A histidine on a helix, with a tyrosine beside it and a glutamate a few residues on, marked the site on the putative gamma-glutamylcyclotransferase from Methanocella against which an antibody Fv was designed. All structures and effects described here were predicted by computation and judged at the interface, not measured.

Target: MSGISSDVFNVFVYGTLMDRARLNSLIKRIPEMHPAKVSGYRQFYDESVGYQNAERDEGSSIRGVLLSGITAQELRTLDHYEGIGEGLYRRVKVRAFTLDKKSWAEAFMYVKN

Starting Fv: VH: DVQLQESGPGLVKPSQSLSLTCSVTGYSGTSGALWNWIRQFPGNKLEWMGYINYEGSTLYNPSLKNRVSITRDTSKNQFFLKLNSVTAEDTARYYCTRTQNGKAYWGQGTLVTVSA VL: DIVMTQSQKFMSTSVGDRVSITCKASQNVFKRLAWYQQKPGQSPKLLIYSASTRYTGVPDRFTGSGSGTDFTLTINNMKSEDLADYFCQQLVGLNRTFGAGTKLELK

The two are predicted to dock like this:
Amino acid sequence: MSGISSDVFNVFVYGTLMDRARLNSLIKRIPEMHPAKVSGYRQFYDESVGYQNAERDEGSSIRGVLLSGITAQELRTLDHYEGIGEGLYRRVKVRAFTLDKKSWAEAFMYVKN
Amino acid sequence: DVQLQESGPGLVKPSQSLSLTCSVTGYSGTSGALWNWIRQFPGNKLEWMGYINYEGSTLYNPSLKNRVSITRDTSKNQFFLKLNSVTAEDTARYYCTRTQNGKAYWGQGTLVTVSA
Amino acid sequence: DIVMTQSQKFMSTSVGDRVSITCKASQNVFKRLAWYQQKPGQSPKLLIYSASTRYTGVPDRFTGSGSGTDFTLTINNMKSEDLADYFCQQLVGLNRTFGAGTKLELK
Repeated sequence: MSGISSDVFNVFVYGTLMDRARLNSLIKRIPEMHPAKVSGYRQFYDESVGYQNAERDEGSSIRGVLLSGITAQELRTLDHYEGIGEGLYRRVKVRAFTLDKKSWAEAFMYVKN
Repeated sequence: DVQLQESGPGLVKPSQSLSLTCSVTGYSGTSGALWNWIRQFPGNKLEWMGYINYEGSTLYNPSLKNRVSITRDTSKNQFFLKLNSVTAEDTARYYCTRTQNGKAYWGQGTLVTVSA
Repeated sequence: DIVMTQSQKFMSTSVGDRVSITCKASQNVFKRLAWYQQKPGQSPKLLIYSASTRYTGVPDRFTGSGSGTDFTLTINNMKSEDLADYFCQQLVGLNRTFGAGTKLELK
């Protein structure tokens, strides 16, 4: 079989990508969504972009949603939405704790660049 | 300094494919850059067509209905536009651009006329 | 697609004037809005990104404002070299759509 990637990813979101209608418009489906938190970061309104952002802060956590089963193509579409190529946000690797499954997962998270 | 220059045939017949080359000079890094095609119609309307990123992944304007293809040759510092099944409505000035970290560099544009 | 509307196609102005060009998005684009300037015979040039941040080398007489759906480019103390077409562009949708443009002309 010609080079088809089977990799899927988890993406933790805490802003506009928590909206199901927006996800459907971007990736043409609603992925599996779990309430979750990421420790070691704090969420704040970033006036320089007019947007929610995150930064490392040892004593803080962010509540959001874990998107599971994200394909490589879908990840590229989410990167596009987050303005990775325009230098607006960057992806970082985090550990998210799912509040419904009570389990840890590695995930990507977007933070302002 | 980064410079972009479009090249290709200025006249294309309906139903054929439009093919353009963007040649890039003065550039030494590829990380984080997006290499776009944008066209400007008679009457000045601008349309983003798509881009190719530093990993070779593409993302296209959905309204072009899979007629568009963007590819690259990193050894020649070039990237390419192919637009299939053209009609007179595809007559436009075609620009290649580089965007990265809030910076934008534009070529001078090349006029492509679709006419029998 | 997100529709970007620049309601005035032409604006008559004079040197020294304060000019405001508007752009309205059909849905929330937050502050992900750029303004371009295009002079006759030239390619578009980036003026403003992130709704209000001036690109390198852009004079401070150009200011961008707004968020969400309503955006304004303001030129204070308009100069003859500012006569151009001005376009807004949103960076939220899969299709990065532009407004139809606003041309500044001398009275």

Heavy- and light-chain residues carry the prefixes H: and L:, and target residues carry none. Numbering is sequential along each chain rather than by an antibody scheme. At the start, H:W48, H:Y51, H:L59 and L:R96 surrounded the histidine, H80. L:V92 lay against Y81, L:R96 paired with E86, and CDR-L1 reached T16 and the stretch from V49 to Y51.

The first mutant, H:S57N with L:F30Y, was inferior to the starting design by the score. H:S57 had rested on R76, and L:F30 on T16 and Y51. The mutant could not be placed reliably on the target, so neither substitution could be singled out.

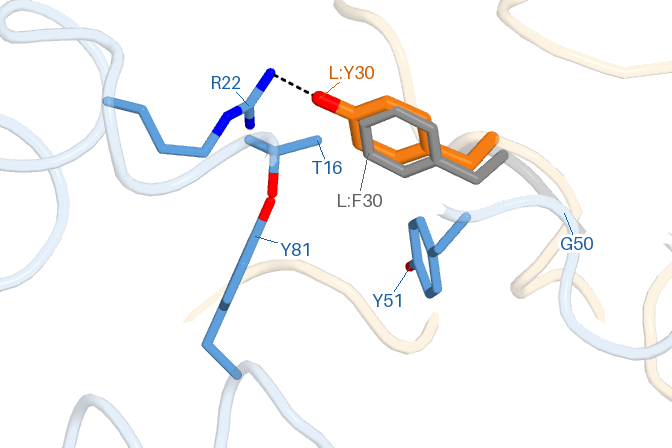
L:F30Y is shown near T16, R22, G50, Y51 and Y81, with the old side chain gray, the new one orange and target residues blue. The close-ups each come from a single predicted structure, whose polar contacts are dashed; the text follows the consensus of the predictions, so the two can differ.

L:S50H was predicted to strengthen binding greatly and was carried forward. The serine in CDR-L2 had made no lasting contact, whereas the larger histidine reached L88, probably filling empty space. H:L34 also gained contact with E86, and the L:G93 backbone hydrogen-bonded to H80.

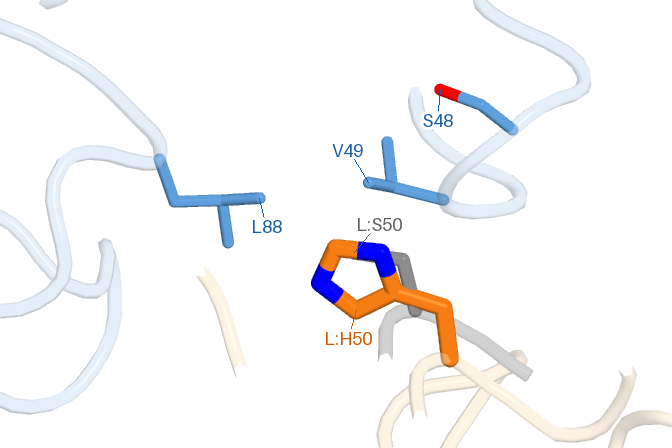
L:S50H is shown with S48, V49 and L88.

H:L59V with L:R96E fell far below the best design so far in silico, yielding no dependable pose. H:L59 had leaned on H80, while L:R96 had bonded to the H80 backbone and formed a salt bridge with E86. Facing E86 with another acid plausibly caused repulsion, although the shorter valine may have contributed.

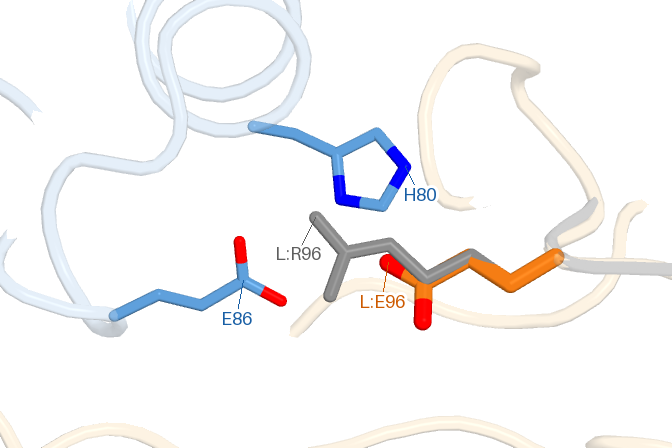
L:R96E is overlaid on the earlier pose beside H80 and E86.

H:G32E with H:N101V was expected to enhance affinity, and both were kept. Where glycine had only grazed G85 and E86, glutamate lay against G87 and hydrogen-bonded to N113. The CDR-H3 valine preserved the asparagine's main-chain bond to E86 and added packing on E86 and L88, as suits a small nonpolar side chain.

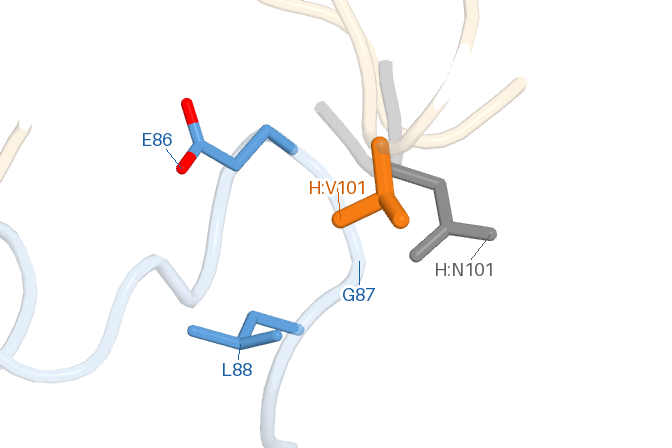
H:N101V is shown with E86, G87 and L88.

H:Y54R with L:F30E left predicted binding about level and was not adopted. H:Y54 had scarcely reached G85, and arginine found no steady partner. Replacing L:F30 gave up packing on Y51 but brought a salt bridge to R22 and a hydrogen bond to Y81. Meanwhile L:K31 let go of E47 and V49, so gains and losses may have cancelled.

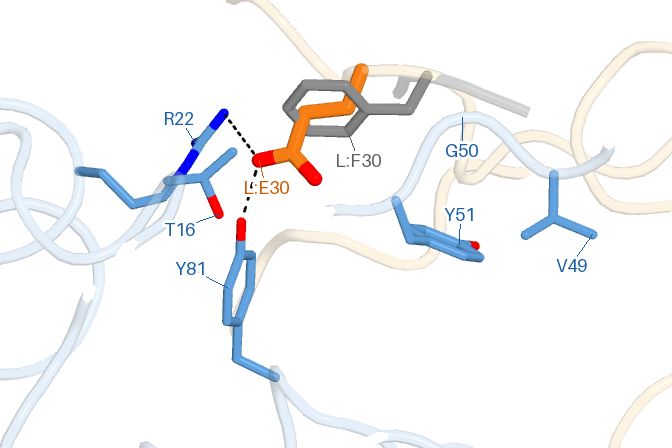
L:F30E is shown among T16, R22, V49, G50, Y51 and Y81.

H:Y51M with L:G93R was predicted to diminish binding sharply, and no trustworthy complex emerged. Both original residues had hydrogen-bonded to H80. Methionine lacks the tyrosine's ring and hydroxyl, while arginine may have crowded the turn that glycine occupied in CDR-L3.

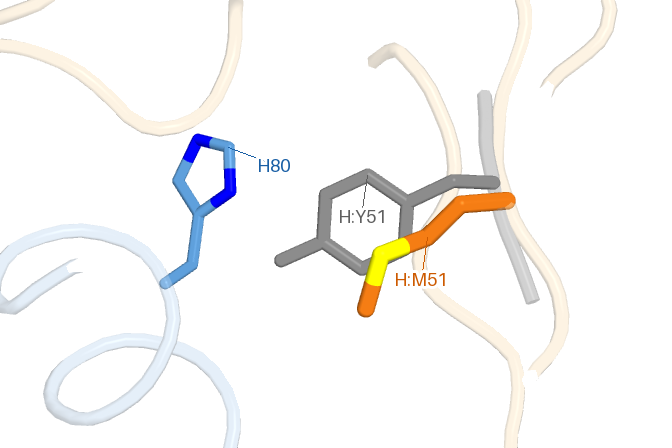
H:Y51M is overlaid on the earlier pose next to H80.

H:A33G with H:Y54H outperformed the best design so far in silico and replaced it. Glycine kept the alanine's backbone bond to G85, and histidine, in place of the marginal tyrosine, had no stable contact. The contacts did not explain the gain.

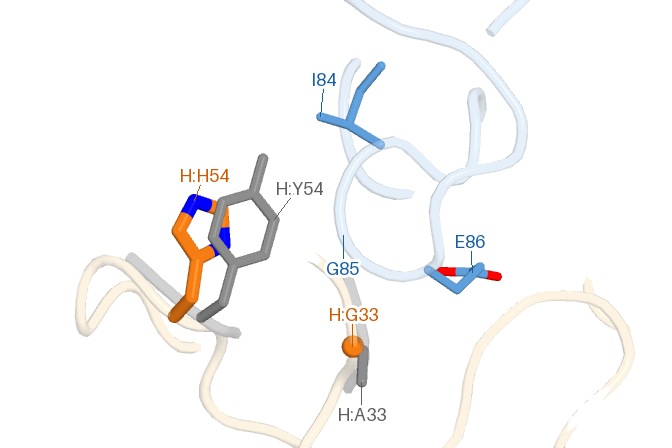
H:A33G and H:Y54H are shown near I84, G85 and E86.

The triple mutant H:L59I, L:V92L and L:R96K was inferior by the score. Isoleucine and leucine maintained the packing on H80 and Y81, respectively. Lysine, however, only brushed H80 and lost the E86 salt bridge, and the L:G93 bond to H80 disappeared. Positive charge alone seemed unable to replace arginine's longer reach and forked hydrogen-bonding group.

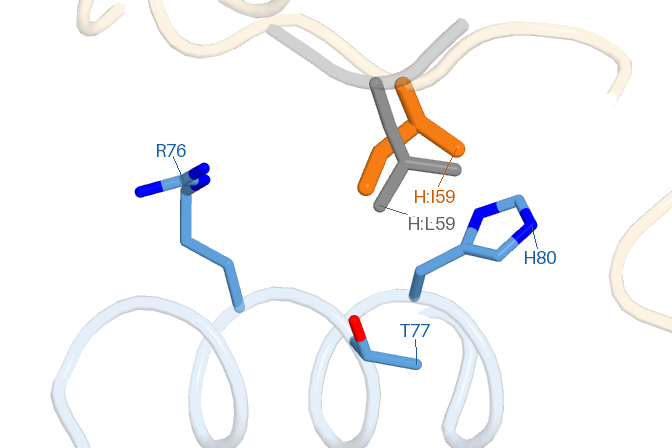
H:L59I is shown with R76, T77 and H80.

L:H50N with L:V92Y was expected to reduce affinity severely. The histidine, by then resting on V49, gave way to an asparagine that hardly met S48. Tyrosine stayed on Y81 and added a hydrogen bond to R22, but the L:K31 backbone bond to V49 and the H:W48 contact with H80 vanished. Lost packing in CDR-L2 or excess bulk in CDR-L3 could have been responsible.

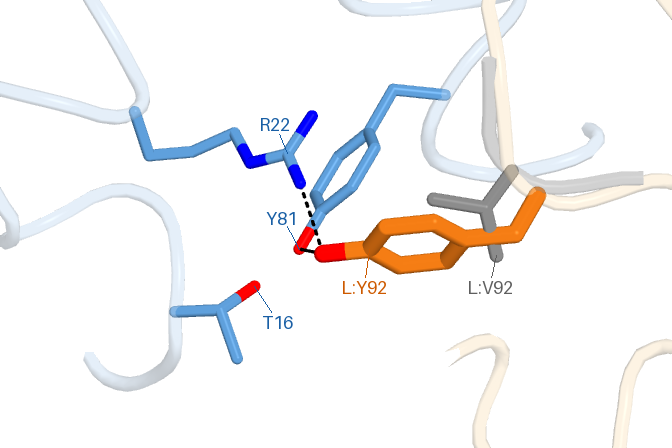
L:V92Y is shown with T16, R22 and Y81.

H:Y51L with L:R32F underperformed by a wide margin in silico, leaving the pose uncertain. Leucine could not supply the tyrosine's hydrogen bond to H80. L:R32 had lain against the target's Y51 and L88, bonded to Y51 and the Y81 backbone, and paired with E86. Phenylalanine could offer packing but none of those polar interactions.

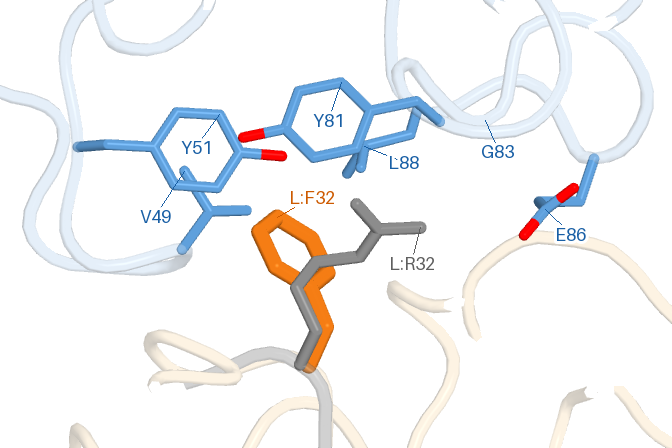
L:R32F is overlaid on the earlier pose among V49, Y51, Y81, G83, E86 and L88.

Combining H:T58I, L:F30S and L:R32G was predicted to weaken binding drastically, with no credible placement on the target. H:T58 had been peripheral, just skimming R76. The likelier cause was stripping CDR-L1 of both the arginine and the ring that covered T16, R22, G50 and Y51.

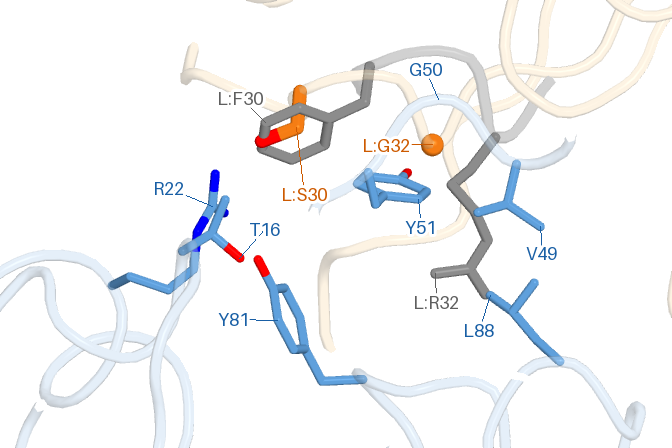
L:F30S and L:R32G are shown with T16, R22, V49, G50, Y51, Y81 and L88.

H:N53P, H:T99Y and L:V92I together were predicted to boost binding, and all were retained. Proline came just within reach of G85, tyrosine packed on E86 where threonine had scarcely arrived, and isoleucine stayed on Y81. Around H80, H:S57 gained a backbone hydrogen bond and L:L94 gained packing, while H:W48 and L:G93 lost their contacts. L:R32 also released the Y81 backbone. Added cover over E86 may have helped, though no substitution was tested alone.

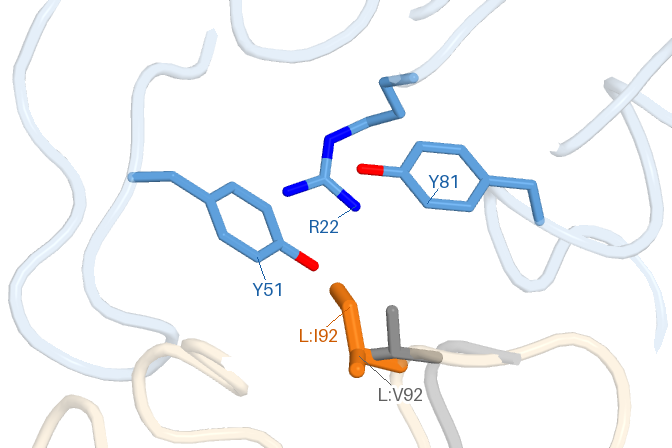
L:V92I is shown with R22, Y51 and Y81.

L:K31E was far inferior by the score. Lysine had formed a salt bridge with E47, bonded to the backbones of E47 and V49, and lain along S48 to G50. Glutamate, presumably repelled by E47, turned to R22 and Y51 instead. The pose shifted, breaking the bonds from H:V101 to E86 and from H:S57 to H80.

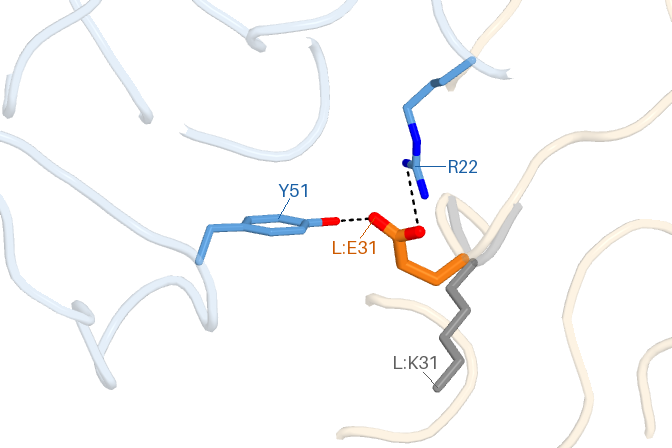
L:K31E is shown with R22 and Y51, the old binder overlaid on the new pose.

L:R32N was expected to reduce affinity steeply, and no convincing pose remained. Arginine had stretched across V49, Y51 and L88 and paired with E86. The short, neutral asparagine probably could not do both jobs, an inference consistent with the phenylalanine and glycine mutants.

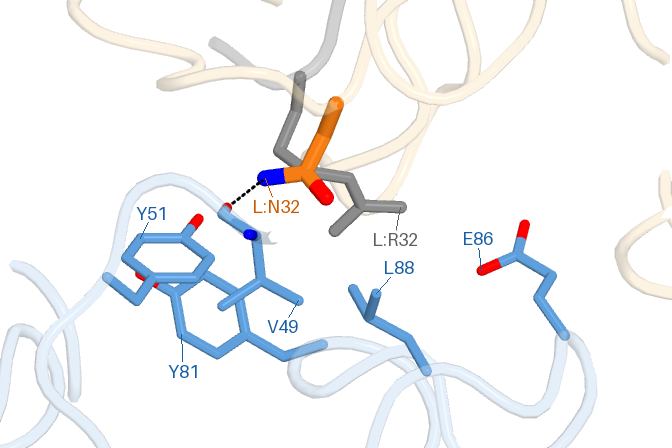
L:R32N is shown with V49, Y51, Y81, E86 and L88.

H:E32P made no appreciable difference in silico and was not kept. Proline surrendered the contacts with G87 and N113 and only skirted G85. Those contacts therefore seemed dispensable, hinting that H:N101V had contributed more to their earlier joint gain.

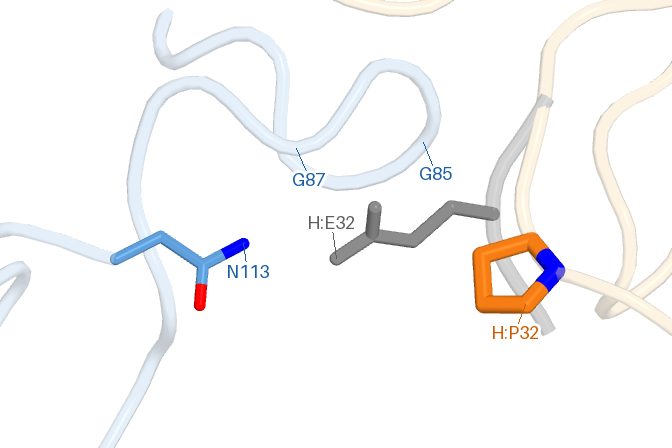
H:E32P is shown with G85, G87 and N113.

The best design overall, far superior to the start by the score and with a confidently predicted interface, carried H:G32E, H:A33G, H:N53P, H:Y54H, H:T99Y, H:N101V, L:S50H and L:V92I.

Final Fv: VH: DVQLQESGPGLVKPSQSLSLTCSVTGYSGTSEGLWNWIRQFPGNKLEWMGYIPHEGSTLYNPSLKNRVSITRDTSKNQFFLKLNSVTAEDTARYYCTRYQVGKAYWGQGTLVTVSA VL: DIVMTQSQKFMSTSVGDRVSITCKASQNVFKRLAWYQQKPGQSPKLLIYHASTRYTGVPDRFTGSGSGTDFTLTINNMKSEDLADYFCQQLIGLNRTFGAGTKLELK

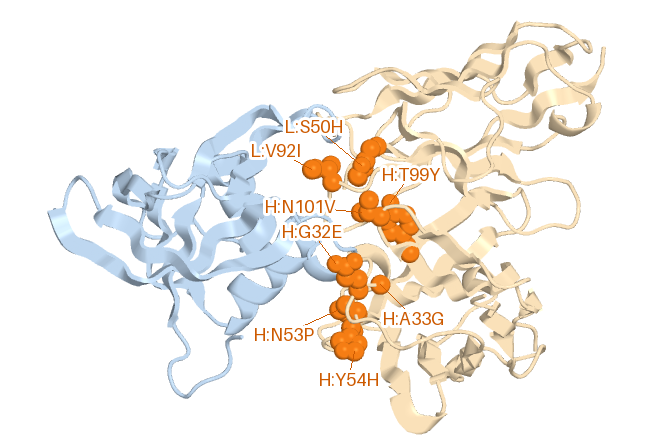
The final complex is shown with the target pale blue, the binder pale orange and the substituted side chains as orange spheres.

Against this target, the predictions favored basic side chains facing its acids: arginines at L:R32 and L:R96 for E86, and lysine at L:K31 for E47. They also favored packing along the G85 to L88 loop from H:L34, H:Y99 and H:V101, and a histidine ring at L:H50 near V49 and L88. H80 was best served by a hydrogen-bonding aromatic at H:Y51 with aliphatic support from H:L59 and L:L94, and Y81 by a modest branched side chain at L:I92. H:E32 appeared replaceable, and L:F30 tolerated glutamate in one paired mutant. The clearest things to avoid were reversing the charge of L:K31 and shortening L:R32 to a neutral residue. Mutants that replaced L:R96 or H:Y51 also fared poorly in the models, though always alongside other substitutions.